# Designing an antibody against ferrous iron transport protein A

The target is ferrous iron transport protein A from Clostridia, a small protein associated with bacterial iron uptake. The binder is an antibody Fv, made of heavy and light variable domains.

Target sequence: MYDLWGVGVGLSARIKTHDNSPENAAMRRRLMDIGFTEGAEIECVLAAPGGGIKAYLVRGSVIALREGDARLIKTGEAYAK

Starting design: VH: EVQLVESGGGLVQPKGSLKLSCAASGFTFSNSEMNWVRQAPGKGLEWVARIMNELIDYVTYYADSVKDRFTISRDDSQSMLYLQMNNLKTEDTAMYYCVRGILDYWGQGTSVTVSS VL: DIQMTQSPASLSASVGETVTITCRASGNINNNLAWFQQKQGKSPQLLVYNARRLADGVPSRFSGSGSGTQYSLKINSLQPEDFGSYYCQHQSISSSTFGGGTKLEIK

The two are predicted to dock like this:
Amino acid sequence: MYDLWGVGVGLSARIKTHDNSPENAAMRRRLMDIGFTEGAEIECVLAAPGGGIKAYLVRGSVIALREGDARLIKTGEAYAK
Amino acid sequence: EVQLVESGGGLVQPKGSLKLSCAASGFTFSNSEMNWVRQAPGKGLEWVARIMNELIDYVTYYADSVKDRFTISRDDSQSMLYLQMNNLKTEDTAMYYCVRGILDYWGQGTSVTVSS
Amino acid sequence: DIQMTQSPASLSASVGETVTITCRASGNINNNLAWFQQKQGKSPQLLVYNARRLADGVPSRFSGSGSGTQYSLKINSLQPEDFGSYYCQHQSISSSTFGGGTKLEIK
């Protein structure tokens, strides 16, 4: 299973599901409210040079996520758009 | 429609202070990273500062030219972006733009003149 | 700090011509480069990000290319609405640097 963190800069992926662990329920809801929803196409547009943060294009806005939060979002294989 | 409206510009003396505001509408402000970009008269564009959203704990970044003099902040409940400018220098004279995300939407700007 | 050198500083072209604007970075920026258009008296608009990706609503006559330290914006079949200034920009999470700009005048 791929996740959003594994999407390299300039690549896209479609969201399949979210981590469903009970301890992540609040963050899962928040990510879905932002636009990280099943079927959405998400593009990685930037990565921090020191690691740990990537920025994603979501519903026309750029949203940065920390690695741990991005790994909660499960995707198909990344592709070039 | 996305709108970004800057205000608070004006004429100020060197070493003075000024606070710029940007009112945002037409998108979910709290989700977006926000920026200030400036343009001196007849010159090119210069990025000034960025503030991240709550997911990244509102981390801020600054251009070296303004570091320790300028402070970017936001109020998500009011959809407002701010730039506090202290110890102003003549080279800070510019049009200041409020800018969303990867700079995909820009306000019309507010003019700041720093002159003796 | 990455410096961006943009050329030419100005150019004139006729409607229907193809023009190319170039941008050189002082170090490898790994395609983290954007292009903006600014019409006189207006705010800039994003054209291209990640070196080659067109922003939404940008006509396909615009294209970005390059890698490493050398990047270009190409405008095919120039239209009257394309005149104005163009800027390249190195994008990073923690910083950003613009090129000096290119003024495009339509004959």

Residues are numbered sequentially along each chain, not by an antibody numbering scheme. Every structure and outcome here is a computed prediction, untested by experiment.

The site spans several strands, their connecting loops and a neighbouring helix. At the start, the heavy chain meets the target's helix at Met27, Arg30 and Ile34, along with the stretch from Gly60 to Arg66. The light chain lies mainly over the target's Glu43 to Ala48.

## The light-chain loops and the Leu46 patch

Say we engineer light I93K into the binder. Is the prediction a gain, a loss or no real change in binding? A large loss. Light Ile93, in CDR-L3, rests on the target's Leu46, Ala47 and Ala48. With lysine there, the complex has no reliable modelled pose, so the new contacts are unknown. This nonpolar patch probably offers nothing to offset the cost of burying a charge.

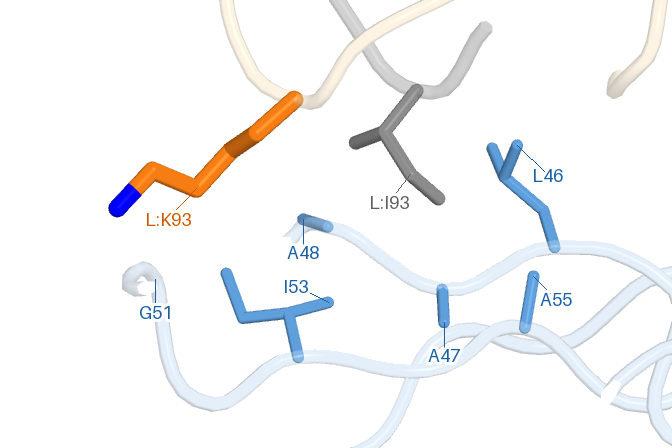
Light I93K is shown near the target's Leu46, Ala47 and Ala48, with the old side chain gray, the new one orange and target residues blue. Dashes in these pictures mark polar contacts in a single prediction; the discussion ignores those that don't recur across predictions.

Judge the light N32M variant: does predicted binding drop? No, it climbs sharply, and this becomes the best design so far. Light Asn32, in CDR-L1, only grazes the target's Val9, Val45 and Leu46, whereas methionine lies against Val9, Leu46 and Ala47. Light Asn50 also settles onto Val45. Hydrogen bonds from heavy Arg100 to Gly60 and from light Tyr49 to Glu43 disappear, but covering nonpolar surface with a flexible, oily side chain appears to be worth more.

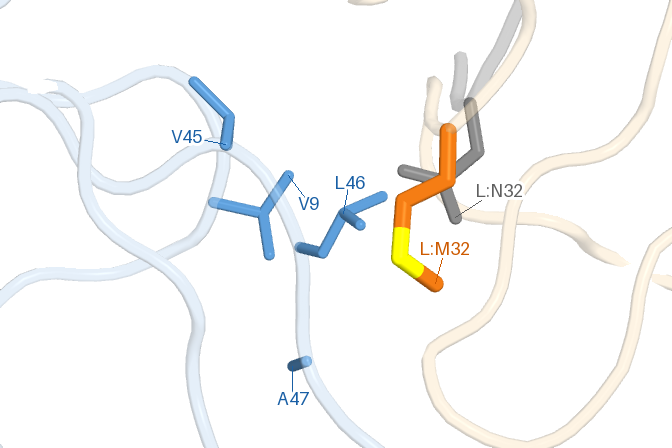
Light N32M is shown beside the target's Val9, Val45, Leu46 and Ala47.

Do heavy E54D and light I93W bring about stronger predicted binding than the best design so far? No, it weakens. In CDR-H2, the shorter heavy Asp54 keeps the salt bridge to the target's Arg30 but loses the glutamate's packing against it. Light Trp93 reaches the target's Pro49, Lys54 and Ala55 while giving up Ala47. The heavy chain gains hydrogen bonds to the helix and loses contacts along Ile63 to Leu65. The bulky ring may be shifting the fit, though either mutation could be responsible.

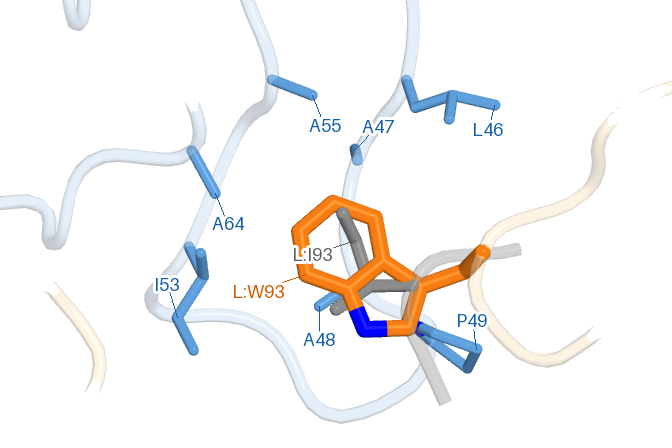
Light I93W is shown among the target's Leu46, Ala47, Ala48, Pro49, Ile53 and Ala55.

Is predicted binding preserved with heavy E54P and light M32Y? No, it is reduced. Proline has no charge to pair with the target's Arg30, so the salt bridge from heavy position 54 goes. Light Tyr32 still covers Val9 and Leu46, but both it and light Ile93 lose Ala47. New hydrogen bonds to Ala64 and Glu43 do not compensate. The missing charge and the stiffer ring are both plausible causes.

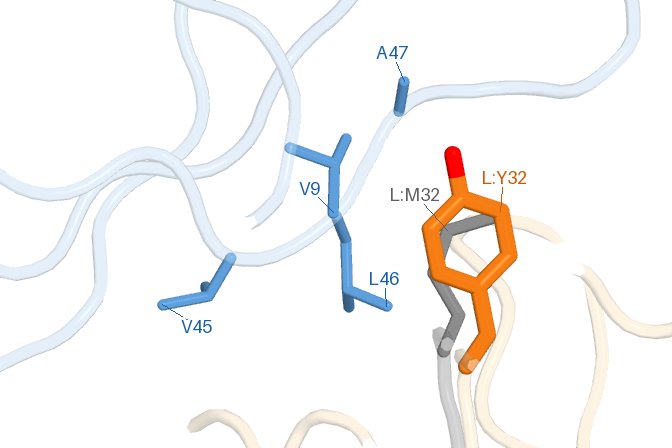
Light M32Y is shown with the target's Val9, Val45, Leu46 and Ala47.

## The heavy-chain loops along Gly60 to Arg66

Suppose someone swaps in heavy I56Y. Is that a predicted upgrade for binding? No, a severe downgrade. Heavy Ile56, in CDR-H2, nestles among the target's Ile53, Ala64, Leu65 and Arg66, and its backbone hydrogen-bonds to Arg66. The tyrosine variant finds no dependable pose, which suggests that this space is too tight for a long aromatic side chain.

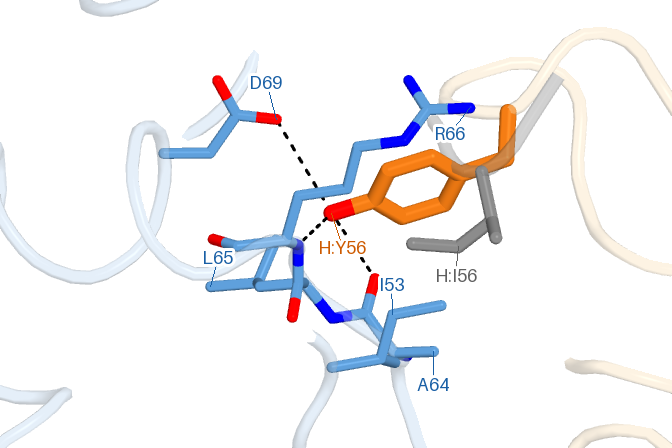
Heavy I56Y is shown near the target's Ile53, Ala64, Leu65 and Arg66.

If the variant with heavy D57N and light I93A is made, does it lose grip on the target? Yes, its predicted grip loosens greatly. Heavy Asp57 forms a salt bridge with the target's Arg66, which the neutral asparagine hardly reaches. Light Ala93 keeps only Ala48 of the isoleucine's partners, leaving Leu46, Ala47 and Ile53 behind. A charge pair and a nonpolar anchor go together, so their shares of the loss cannot be separated.

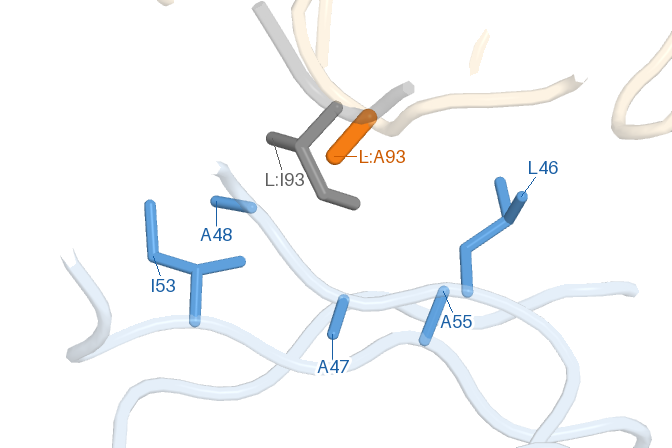
Light I93A is shown with the target's Leu46, Ala47, Ala48 and Ile53.

Say we introduce heavy R100F and light N30Q. Does modelled binding gain, lose or stay put? It loses. Heavy Arg100, in CDR-H3, only brushes the target's Gly60 at this stage, and phenylalanine merely brushes Ser61. Light residue 30 stays at the fringe of Val9 in either form. Light Gln91 picks up Leu46 as light Ile93 lets go of Ala47. These small shifts do not clearly explain the result.

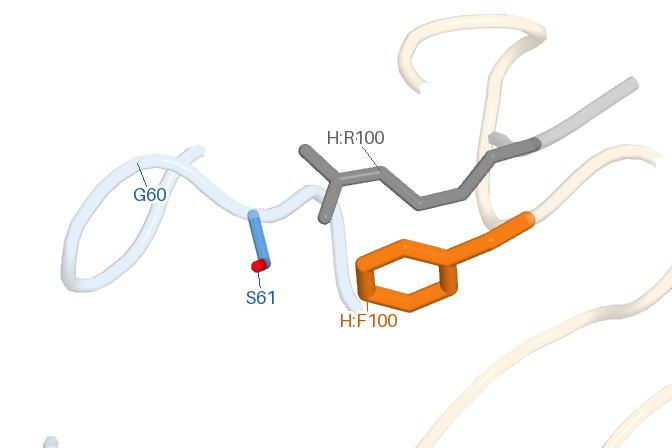
Heavy R100F is shown beside the target's Gly60 and Ser61.

Judge the variant with heavy S32D and heavy D57N: does predicted binding fall? Yes, steeply. Heavy Ser32, in CDR-H1, has no lasting target contact, while aspartate touches and hydrogen-bonds to the target's Ser61. The bonds to Gly60 and Glu43 return too. However, heavy Asn57 again forfeits the Arg66 salt bridge, and CDR-H1 loses contacts with Ile63 and Ala64. Two large losses now share D57N, which points to that salt bridge, although the new charge at heavy 32 may also cost something.

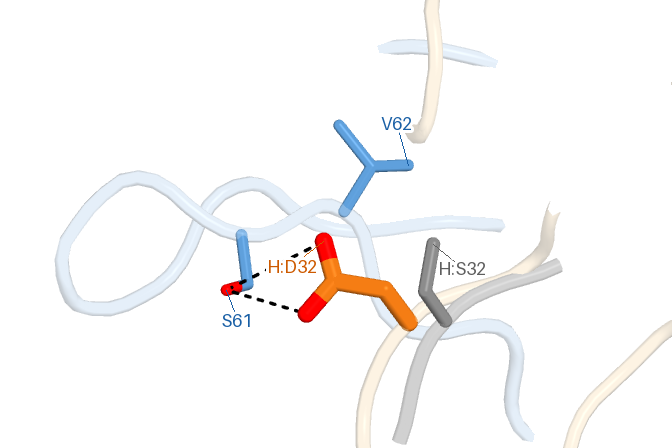
Heavy S32D is shown next to the target's Ser61 and Val62.

## The edges of the interface

Do heavy S32V and light S92T yield stronger predicted binding than the best design so far? Yes, binding is predicted to strengthen, and both mutations are carried forward. Heavy Val32 lightly touches the target's Ser61, Val62 and Ile63, where serine made no regular contact. In CDR-L3, light Thr92 rests on Pro49, which serine only skimmed. Heavy Arg100 regains its bond to the Gly60 backbone and light Gln91 meets Leu46, though light Met32 leaves Ala47. Small branched side chains may fill these margins without crowding them, but neither mutation can be credited alone.

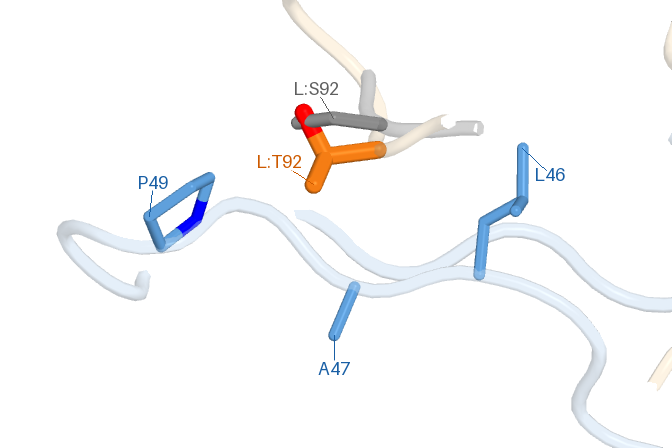
Light S92T is shown with the target's Leu46, Ala47 and Pro49.

Is predicted binding preserved with heavy E33S and heavy N53S? Preserved and improved, making this the best design so far. Heavy Glu33 had lain against the target's Ala64 and hydrogen-bonded to its backbone, while heavy Asn53 grazed Ile63 and Ala64. Neither serine keeps a stable contact, and light Asn50 gains a hydrogen bond to the Cys44 backbone. The contacts alone hardly explain the gain. One possibility is that burying an acid beside a nonpolar strand cost more than its hydrogen bond repaid.

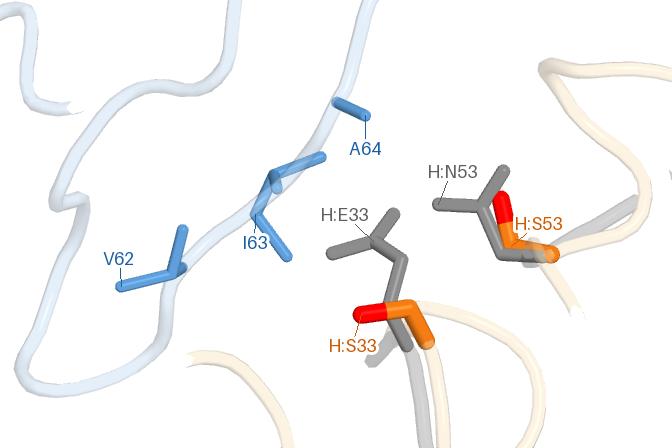
Heavy E33S and N53S are shown near the target's Val62, Ile63 and Ala64.

Suppose we swap in heavy D57K and light Y49W. Is that an upgrade in predicted binding? No, a downgrade. Heavy Lys57 touches the target's Arg66, but puts a positive charge where a salt bridge used to be. In the framework, light Trp49 keeps Val45 and adds Leu57 while losing the tyrosine's hydrogen bond to Glu43. Light Asn50 switches from Cys44 to Glu43, and CDR-H3 loses contacts with Gly60 and Leu46. Charge repulsion is a likely contributor, though the tryptophan's part is unresolved.

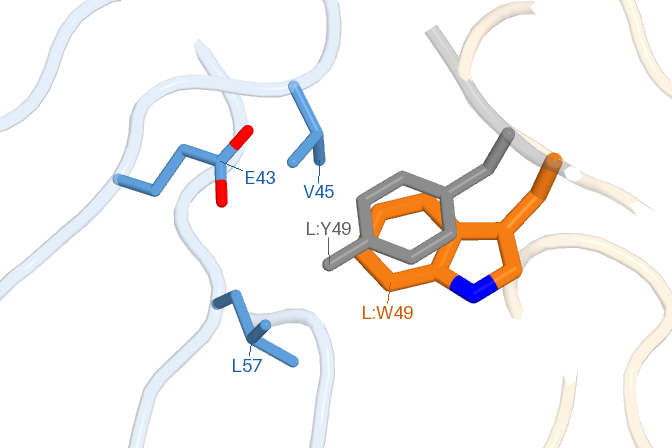
Light Y49W is shown beside the target's Glu43, Val45 and Leu57.

## The helix and the strands

If heavy L55V and heavy R100K are made together, does the binder lose grip? Yes, its modelled grip loosens a great deal. Heavy Leu55, in CDR-H2, spans Met27 and Arg30 on the target's helix, and the shorter valine reaches only Arg30. Heavy Lys100 retains a positive charge but not the arginine's hydrogen bond to the Gly60 backbone. Light Ile93 also slips off Leu46. Reach and shape seem to matter even in conservative swaps, though either could dominate here.

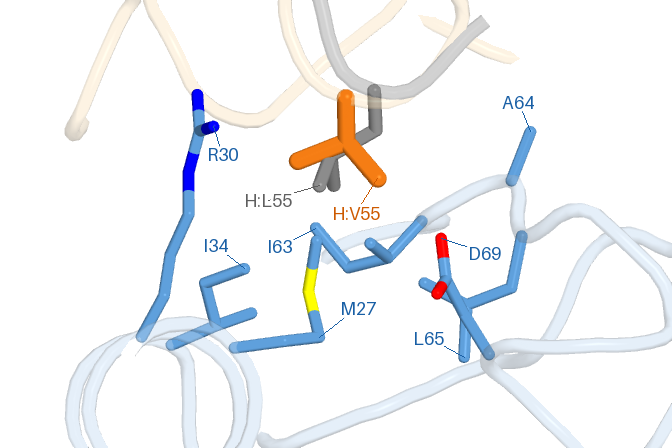
Heavy L55V is shown with the target's Met27, Arg30, Ile34 and Ile63.

Say we build in heavy L55Q and light R53L. Is a gain, a loss or no real change expected in binding? A large loss. Heavy Gln55 trades the leucine's packing on the target's Met27 and Arg30 for hydrogen bonds to Arg30 and the Ala64 backbone. In CDR-L2, light Leu53 gives up the arginine's salt bridge to Glu43 and its contact with the similarly charged Lys81. The pair puts a polar group at a nonpolar contact and a nonpolar group at a charged one, and both mismatches may count.

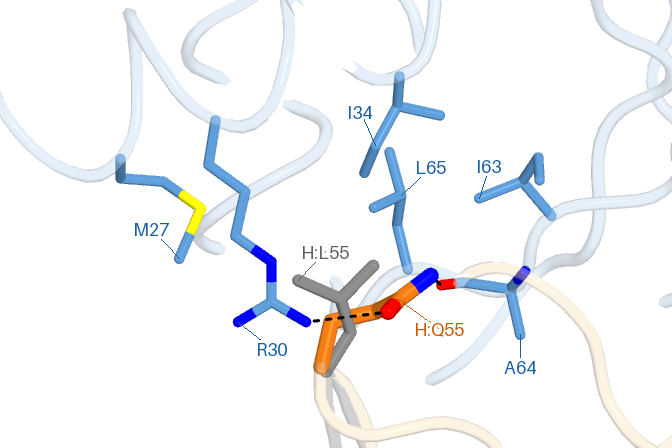
Heavy L55Q is shown near the target's Met27, Arg30 and Ala64.

Judge light I93W on its own: does predicted binding drop? Yes, it does. Light Ile93 now fits against the target's Leu46, Ala47, Ala48, Ile53 and Ala55, with a hydrogen bond between its backbone and that of Ala47. Tryptophan keeps the other partners but loses Ala47 altogether. Light Thr92 also leaves Pro49, and light Asn50 loses its bond to Cys44. The ring seems too large to let the loop sit close, which may also help explain its earlier result alongside heavy E54D.

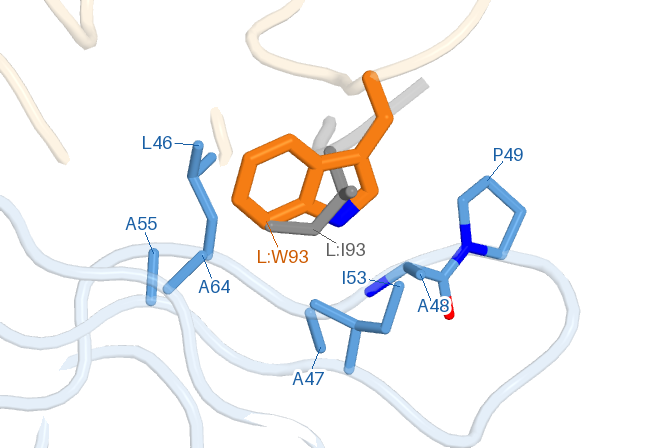
Light I93W is shown against the target's Leu46, Ala47, Ala48, Pro49, Ile53 and Ala55.

Does light I93V give stronger predicted binding than the best design so far? No, it roughly matches it, and isoleucine stays. Valine loses the target's Ala55 but keeps Leu46, Ala47, Ala48, Ile53 and the backbone hydrogen bond. A compact branched side chain appears to be enough. The bond from light Asn50 to Cys44 vanishes here too, so it is probably not essential.

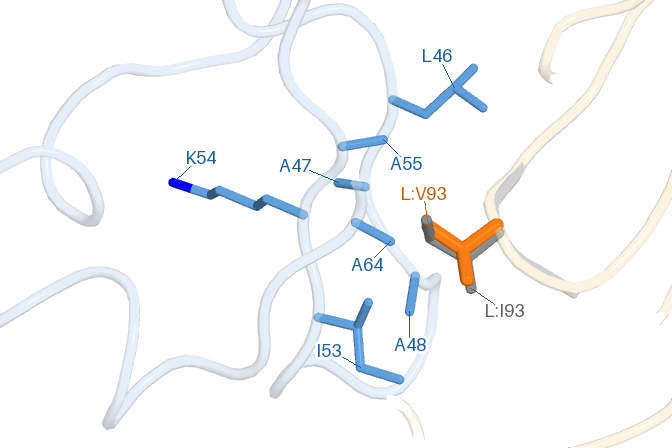
Light I93V is shown among the target's Leu46, Ala47, Ala48, Ile53 and Ala55.

Is predicted binding preserved with heavy V32R and heavy M52R? No, it is greatly reduced. Heavy Val32 skims the target's Ser61 to Ile63, and heavy Met52 skims Ala64. With both arginines, no trustworthy pose emerges. Two long, charged side chains probably crowd this mostly nonpolar strand, though their separate effects are unknown.

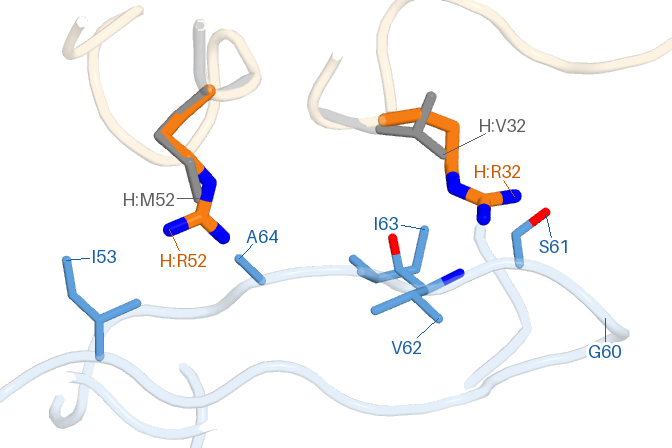
Heavy V32R and M52R are laid onto the earlier design's pose, near the target's Ser61, Val62, Ile63 and Ala64.

## What the target wants from a binder

The best design overall carries light N32M and S92T with heavy S32V, E33S and N53S. It is predicted to bind far better than the starting design, with a confidently modelled interface.

Final design: VH: EVQLVESGGGLVQPKGSLKLSCAASGFTFSNVSMNWVRQAPGKGLEWVARIMSELIDYVTYYADSVKDRFTISRDDSQSMLYLQMNNLKTEDTAMYYCVRGILDYWGQGTSVTVSS VL: DIQMTQSPASLSASVGETVTITCRASGNINNMLAWFQQKQGKSPQLLVYNARRLADGVPSRFSGSGSGTQYSLKINSLQPEDFGSYYCQHQTISSSTFGGGTKLEIK

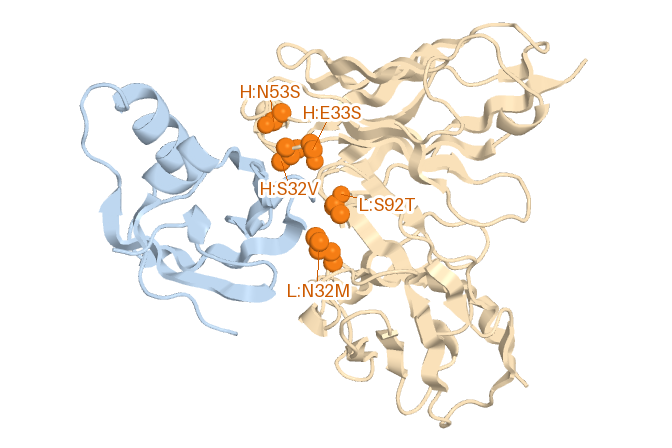
The whole final complex is shown with the target pale blue, the binder pale orange and the side chains that differ from the start as orange spheres.

The predictions favor well-fitted nonpolar side chains at the core. Single mutations give the clearest evidence: methionine at light 32 over the target's Val9 and Leu46, isoleucine or valine at light 93 against Leu46 to Ala48, and isoleucine at heavy 56 between Ile53 and Ala64 to Arg66.

Paired mutations give less certain support for leucine at heavy 55 on the helix, arginine at heavy 100 by Gly60 and tyrosine at light 49 by Glu43. They also favor keeping the salt bridges from heavy Glu54 to Arg30, heavy Asp57 to Arg66 and light Arg53 to Glu43. At the margins, small uncharged residues fare well: valine at heavy 32, serines at heavy 33 and 53, and threonine at light 92.

The predictions argue against large rings at heavy 56 or light 93, new charges against the nonpolar strands, and giving up a salt bridge or close packing for extra hydrogen bonds.